# Fitting a small helical binder to FlgC

The surface covered by the binder was formed mainly by two helical stretches of FlgC, a flagellar protein from Alphaproteobacteria. It mixed leucines, alanines and other nonpolar residues with lysines near one end.

Target: MTDVFSIALSGLGAQQKRLAGTASNIANASTAGTVPGTVTSAPTSTAGGSTASGSTVYKPLNVNLTSLASGGVRADVVADENGYSLAYDPSSPYANSEGMIAVPNVDLTTEMVNLLEIKTSYKANLAVLKTQDEMLGALLDTST

Starting binder, a 78-residue miniprotein: SDEDLEELWEAIQSGDFTPATIEQLILYFIASDDEEDPEEEFEALLKELEEKLKKGELTKKEVIKRVLKFMVEEIIKR

Computed backbone of the complex, before any changes:
């Protein structure tokens, strides 16, 4: 009984991490930046300064699920250091000396499908917790 | 709650898609899902939006906005 409850809690925790990662990827799907390892080639930025322009491209989050021997799961959130593409835009404030910017490789279709999977898994784990709680309550009510 | 839902709706309308805003909306969407079959409607919406994104008829932000609006509408239906 306790083991099933703990497994469902670990599942909810894992889905919440997936949700946070997916939410971050969706929110930042267009957050372009300076190509990693380079700087802007000239101070052509507005008076706000080139460093204030958000020079780092958003790196999409990957969530890795690991099955535990106990039957639960662990979710690890890892940024994809190579999750961007180069685009030629020399007029951009993010452009380096070669005129290139970094654009995040967020696949919106994949992220949206992840939302559906998260919903299904989240509700399944909640149903397990609700069933366990109802069984415990029934046992307590039948006590003399 | 209605107050939280109103804040989410305003954020969607303004195009203010923070990670926290999106996460909260998805949690409400999960919690509101009943015995209805919104999964098929959601998948059909995603297919339509993917086609429009590939054709350049919509931007990524517009796609995200429509998905978030679908979630709000499903929450209200319950």
């Amino acid at each position: 009984m306790t083991d099933v409850f703990s497994i469902a809690l670990s599942g909810l925790g894992a889905q919440q991490k997936r949700l946070a990662g997916t939410a971050s990827n969706i929110a930042n799907a267009s957050t372009a930046g300076t190509v990693p390892g380079t700087v802007t080639s000239a101070p052509t930025s507005t008076a706000g300064g080139s460093t204030a322009s958000g020079s780092t491209v958003y790196k999409p989050l990957n969530v890795n699920l690991t099955s535990l021997a106990s039957g639960g799961v662990r979710a690890d959130v890892v940024a994809d250091e190579n999750g961007y593409s180069l685009a030629y835009d020399p007029s951009s404030p993010y452009a380096n000396s070669e005129g290139m910017i970094a654009v995040p490789n967020v696949d919106l279709t994949t992220e949206m499908v992840n939302l559906l999977e998260i919903k299904t898994s989240y509700k399944a784990n909640l149903a397990v917790l609700k069933t366990q709680d109802e069984m415990l309550g029934a046992l307590l009510d039948t006590s003399t | 709650s209605d107050e939280d839902l109103e804040e989410l709706w305003e954020a969607i309308q303004s195009g203010d898609f923070t990670p926290a805003t999106i996460e909260q909306l998805i949690l409400y969407f999960i919690a509101s899902d009943d015995e209805e079959d919104p999964e098929e409607e959601f998948e059909a919406l995603l297919k339509e939006l993917e086609e429009k994104l590939k054709k350049g008829e919509l931007t990524k932000k517009e796609v995200i906005k429509r998905v978030l609006k679908f979630m709000v509408e499903e929450i209200i239906k319950r």

The binder's second helix lay along the target's Leu19 to Ala27 and reached its Lys119 and Lys123, while the third and fourth helices faced the target's Leu108 to Leu116. At each step, a script changed the running best and the variant was compared with it. All structures and binding outcomes here were computed, and none came from an assay.

## Step 1: I22F and V67D

With I22F and V67D together, computed binding went down sharply. The binder's Ile22 had rested against the target's Ala23, Ile26 and Ala27, and its Val67 against Met112. The variant could not be placed reliably. A bulky ring may have crowded the first site, or a carboxylate may have been buried at the second.

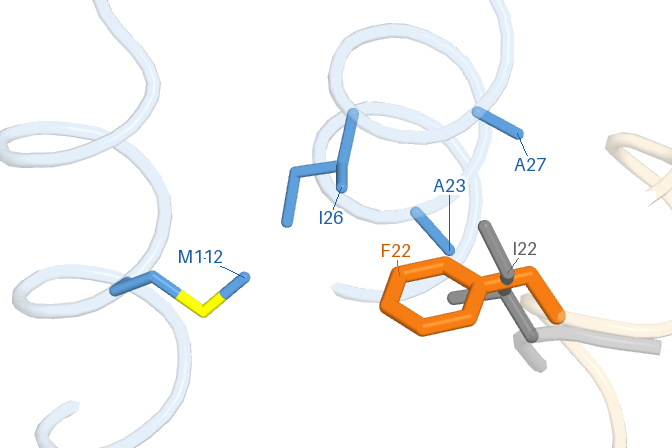
I22F near the target's Ala23, Ile26 and Ala27, with the old side chain gray, the new one orange and target residues blue. Throughout, dashed lines are the polar contacts of just the one model drawn; the discussion ignores those that don't recur across predictions.

## Step 2: I22P

I22P alone ranked far worse. No dependable binding arrangement emerged to replace the isoleucine's contacts with the target's Ala23, Ile26 and Ala27. Proline offers less nonpolar reach and lacks a backbone hydrogen bond donor, so it probably disturbed both the packing and the helix.

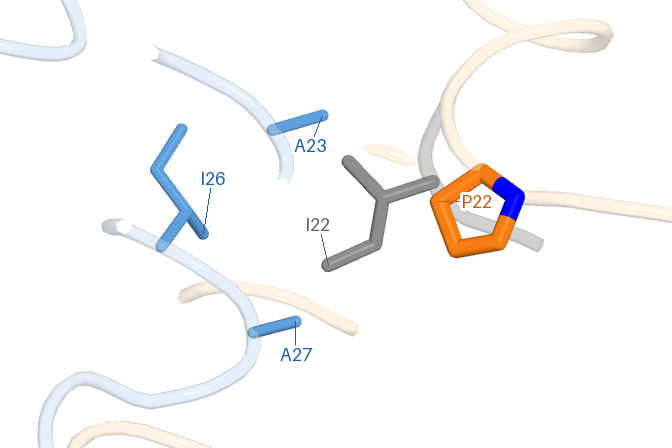
I22P beside the target's Ala23, Ile26 and Ala27.

## Step 3: D33R and I64M

The pair D33R and I64M ranked worse, and its position on the target was uncertain. The binder's loop residue Asp33 had formed a salt bridge with the target's Lys119 and a backbone hydrogen bond to Lys123, while its Ile64 had met the target's Ile26 and Leu108. Arginine near those lysines would be expected to repel them, though the more flexible methionine may also have contributed.

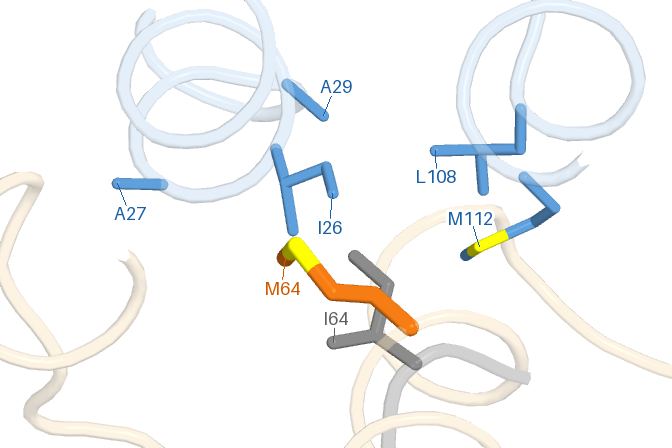
I64M among the target's Ile26, Leu108 and Met112.

## Step 4: D34N

Computed binding held steady with D34N, and the starting design remained the running best. The binder's Asp34, in a loop, had only grazed the target's Lys123, and asparagine made no lasting contact. Its charge apparently mattered little in this setting.

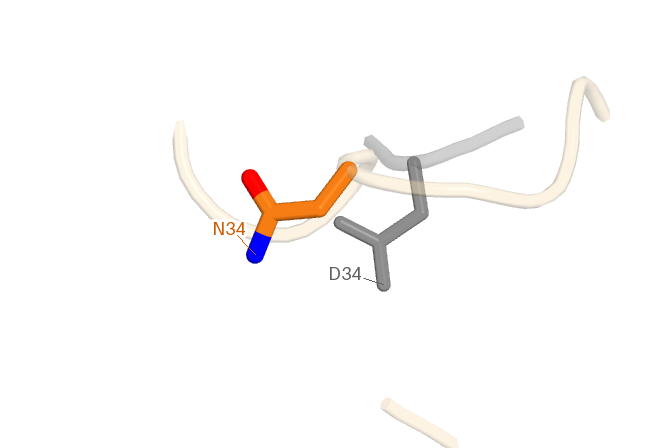
D34N, with no target residue close enough to be drawn.

## Step 5: E23Q, L27K and F29A

Combining E23Q, L27K and F29A sent computed binding far down. In the binder's second helix, Glu23 had touched the target's Leu19 and Ala20, Leu27 its Leu19, and Phe29 its Lys119. The variant had no trustworthy placement. Losing an aromatic ring and bringing a charge beside a leucine were both plausible causes.

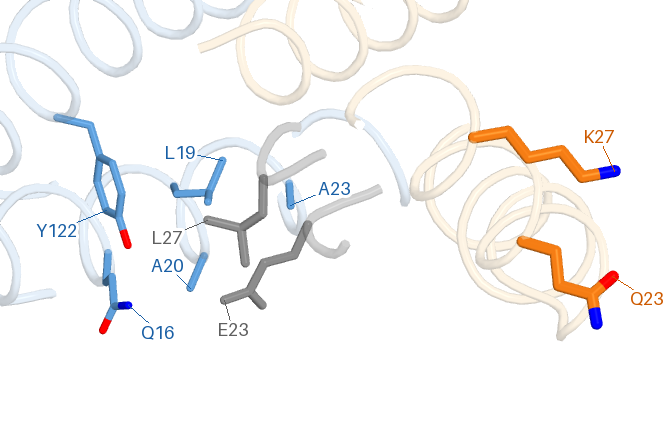
E23Q and L27K near the target's Leu19, Ala20 and Tyr122, with the variant laid onto the earlier design's pose.

## Step 6: P19Q

P19Q ranked about level and was not kept. Early in the binder's second helix, proline had touched the target's Ser24 and Ala27, whereas glutamine touched Ala23 and Ser24. The binder's Glu23 also reached the target's Ala23, and its Phe42 reached Met112, without any clear benefit.

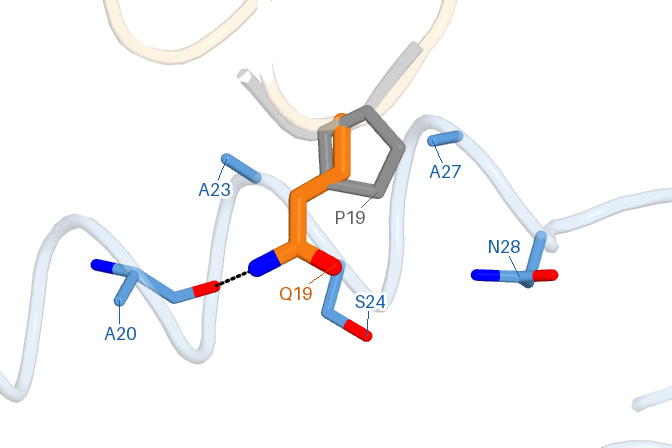
P19Q near the target's Ala23, Ser24 and Ala27.

## Step 7: E23Q and E39Q

E23Q with E39Q left computed binding essentially unchanged. The binder's Gln23 kept the contacts with the target's Leu19 and Ala20, and Gln39, in the third helix, settled against Leu116, which glutamate had only brushed. Neither charge seemed essential, making E23Q an unlikely culprit in step 5.

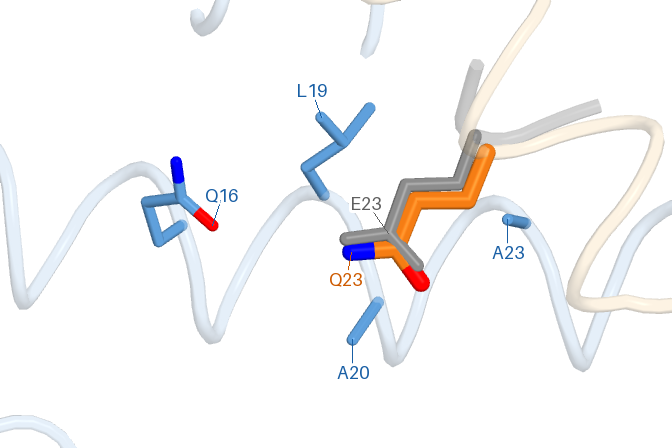
E23Q beside the target's Leu19 and Ala20.

## Step 8: I26E

The single change I26E ranked far worse. The binder's Ile26 had spanned the target's Leu19 and Leu115, linking both helical stretches, and with glutamate no reliable complex was predicted. A carboxylate between leucines would give up water without finding a polar partner, which likely explained the loss.

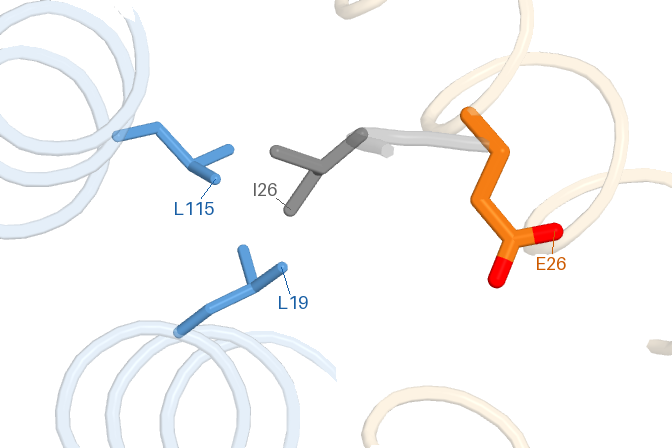
I26E with the target's Leu19 and Leu115.

## Step 9: F42T and V67E

Computed binding dropped steeply under F42T and V67E. The binder's Phe42 had covered the target's Leu116, and its Val67 had met Met112; the variant's placement was uncertain. Both changes put polar groups against a greasy surface. An acid at binder position 67 had now featured in two large losses, though never alone.

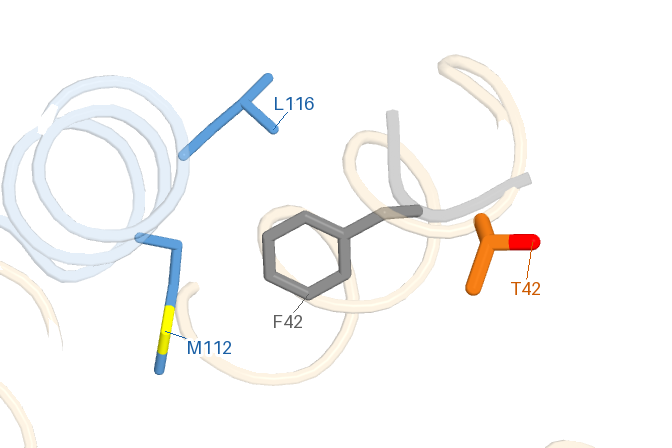
F42T near the target's Met112 and Leu116, with the variant laid onto the earlier design's pose.

## Step 10: L27Q

L27Q made no real difference to the ranking. Glutamine touched the target's Leu19 as leucine had, although the binder's Asp33 lost its backbone hydrogen bond to Lys123. Binder position 27 evidently tolerated a neutral polar side chain.

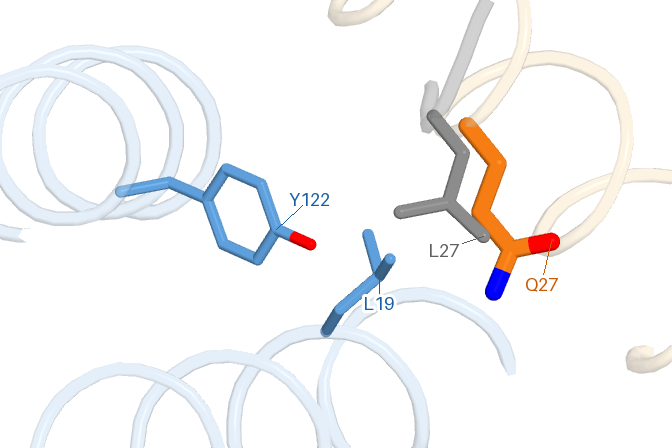
L27Q near the target's Leu19 and Tyr122.

## Step 11: L46A and K60F

L46A and K60F together brought computed binding down. The binder's Leu46, in the third helix, had leaned on the target's Met112, and Lys60, in the fourth, on Leu108. With no dependable model of the complex, a gap left by alanine and a poor fit of the ring were both possible.

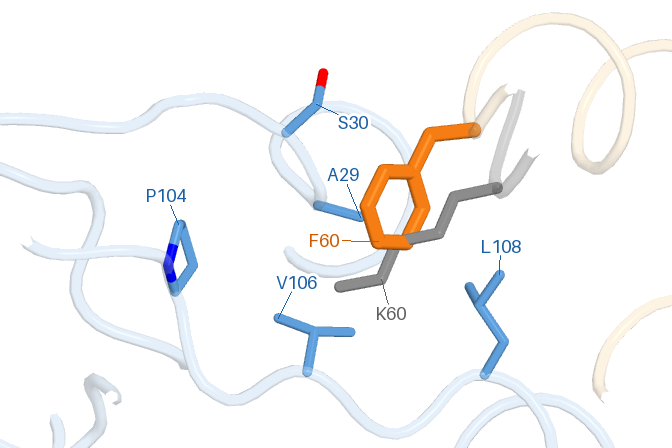
K60F near the target's Ala29, Pro104, Val106 and Leu108.

## Step 12: P19E, D33E and D34A

A variant carrying P19E, D33E and D34A ranked worse and could not be positioned with confidence. The binder's Pro19 had touched the target's Ser24 and Ala27, Asp33 had paired with Lys119, and Asp34 had skimmed Lys123. Position 33 stayed acidic, so its reach may have mattered, but either companion change could have been responsible.

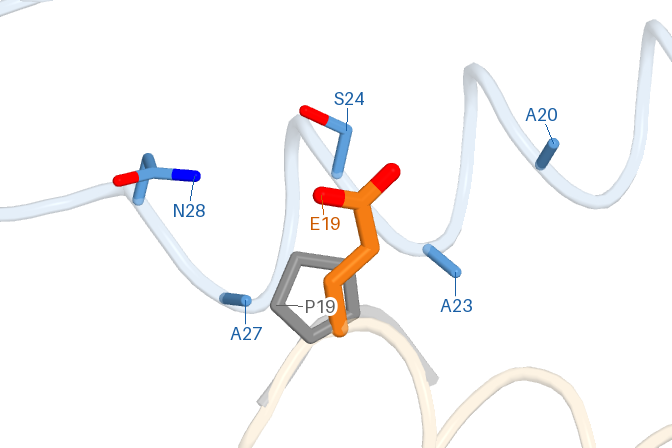
P19E near the target's Ala23, Ser24 and Ala27.

## Step 13: P19Q, A31E and P38F

With P19Q, A31E and P38F, computed binding went up, and this variant became the running best. The binder's Gln19 retained proline's contacts, position 31 stayed clear of the target, and Phe38, in the third helix, reached the target's Leu116, which proline had not.

Elsewhere in the binder, Phe29 gained a backbone hydrogen bond to the target's Lys119, Asp34 took over the salt bridge from Asp33, and Phe42 reached Met112. The binder's Asp33 also lost its hydrogen bond to Lys123, and Glu23 its contact with Ala20. Since P19Q alone had been neutral, the added nonpolar cover was an appealing explanation, but no variant isolated it.

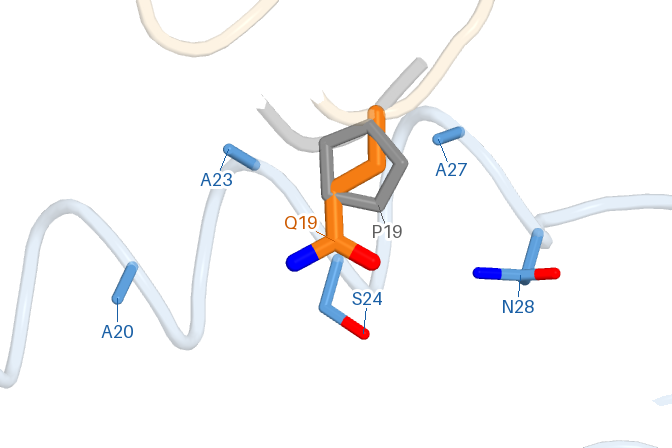
P19Q alongside the target's Ala23, Ser24 and Ala27.

## Step 14: I64V

I64V ranked much like the running best and was set aside. Valine preserved the contacts with the target's Ile26 and Leu108, suggesting that a smaller branched side chain sufficed.

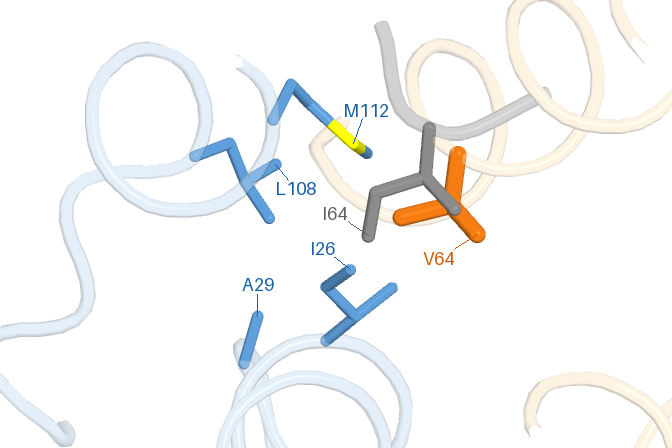
I64V near the target's Ile26 and Leu108.

## Step 15: S32I and E43M

S32I and E43M ranked better, and both were carried forward. In the binder's loop, Ile32 gave up serine's side-chain hydrogen bond to the target's Lys119 but kept the backbone bonds to Lys119 and Lys123. In the third helix, Met43 met the target's Val113, whereas glutamate had touched Leu116. The binder's Lys60 also reached Ala29, while its Glu50 left Thr109. Replacing an acid beside nonpolar residues may have helped, although the changes were not separated.

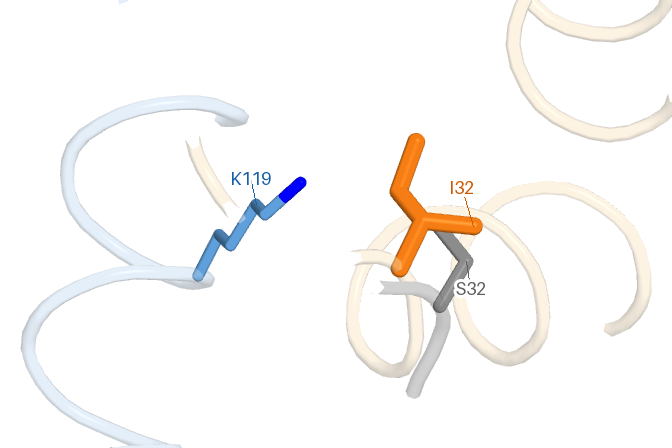
S32I beside the target's Lys119.

## Step 16: F42L

F42L pushed computed binding up and gave a new running best. Leucine touched the target's Met112 and Leu116, just as phenylalanine had. Around it, the binder's Phe17, Glu39 and Leu46 gained contacts with the target's Ala27, Leu116 and Leu108, respectively. Meanwhile, the binder's Lys60 and Val63 drew away from Leu108, and its Ile64 from the target's Ile26. A smaller side chain that remained hydrophobic perhaps let the helices settle more favorably.

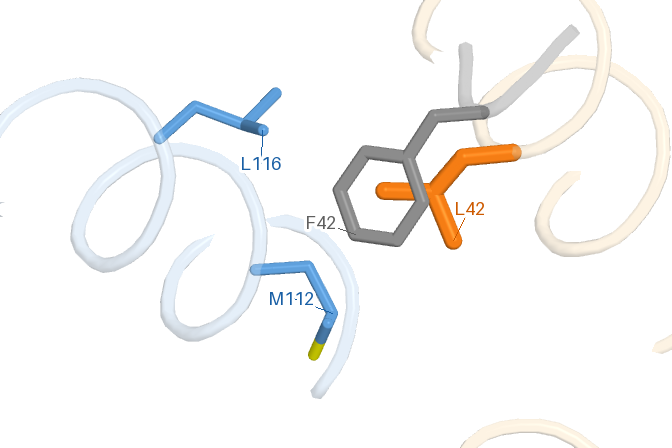
F42L against the target's Met112 and Leu116.

## Step 17: E23D, F29Y and V63T

Together, E23D, F29Y and V63T ranked far worse. The binder's Glu23 had lain across the target's Leu19, Ala20 and Ala23, but the shorter aspartate only skimmed Ala23. Tyr29 held on to the target's Lys119 yet lost phenylalanine's contacts with Leu115 and Leu116. Thr63, like valine, hardly reached Leu108.

The binder's Phe17, Leu27 and Met71 also lost contacts, though its Lys60 gained a hydrogen bond to the backbone of the target's Ala29. The thinner nonpolar packing pointed toward binder positions 23 and 29, without distinguishing them.

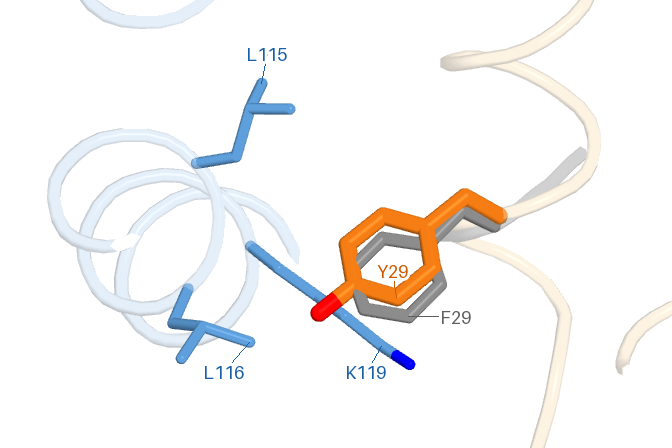
F29Y near the target's Leu115, Leu116 and Lys119.

## Step 18: I22V and V63A

Computed binding stayed about the same with I22V and V63A, and neither was kept. The binder's Val22 still met the target's Ala23, Ile26 and Ala27, and Ala63 remained marginal to Leu108. Modest trimming seemed acceptable at both sites.

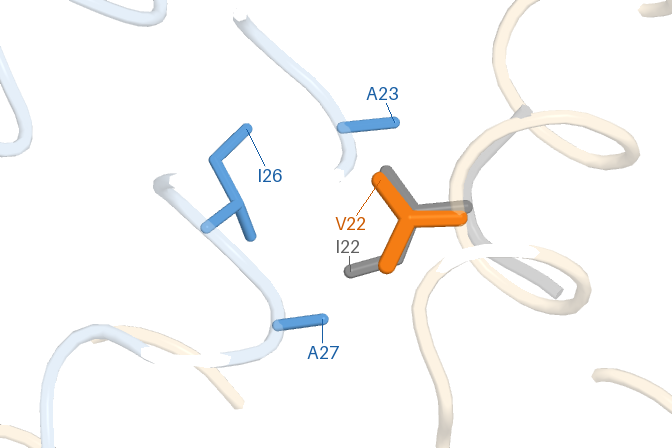
I22V beside the target's Ala23, Ile26 and Ala27.

## The resulting design

The best design overall came from step 16 and carried P19Q, A31E, S32I, P38F, F42L and E43M. It ranked far better than the start, with a confidently predicted interface, although the binder's Phe38 was no longer among the steady contacts.

Final binder: SDEDLEELWEAIQSGDFTQATIEQLILYFIEIDDEEDFEEELMALLKELEEKLKKGELTKKEVIKRVLKFMVEEIIKR

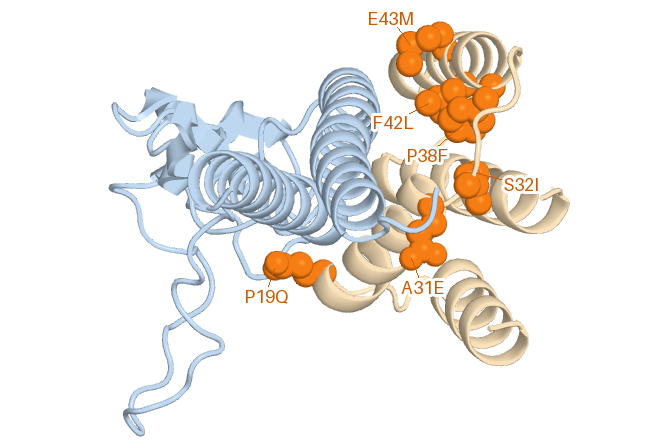
The whole final complex, with the target pale blue, the binder pale orange and side chains that differ from the start as orange spheres.

## What FlgC wanted from a binder

The predictions favored a continuous nonpolar face. On the binder, that meant isoleucine or valine at 22 against the target's Ala23, Ile26 and Ala27, isoleucine at 26 between Leu19 and Leu115, and phenylalanine at 29 over Leu115, Leu116 and Lys119. Aliphatic side chains or methionine at binder positions 42, 43, 46, 64, 67 and 71 covered the target's Leu108 to Leu116, with leucine preferred to phenylalanine at 42.

At the edges, the favored design met the target's Lys119 and Lys123 with backbone hydrogen bonds and the binder's Asp33 and Asp34, while its Lys60 bonded to the backbone of the target's Pro104 and Val106. Glutamine was tolerated at binder positions 19, 23, 27 and 39.

The predictions most clearly disfavored proline at binder position 22 and glutamate at 26. On the weaker evidence of combined changes, they also argued against an acid at 67, arginine at 33, shortening 23 or 46, and replacing the phenylalanine at 29.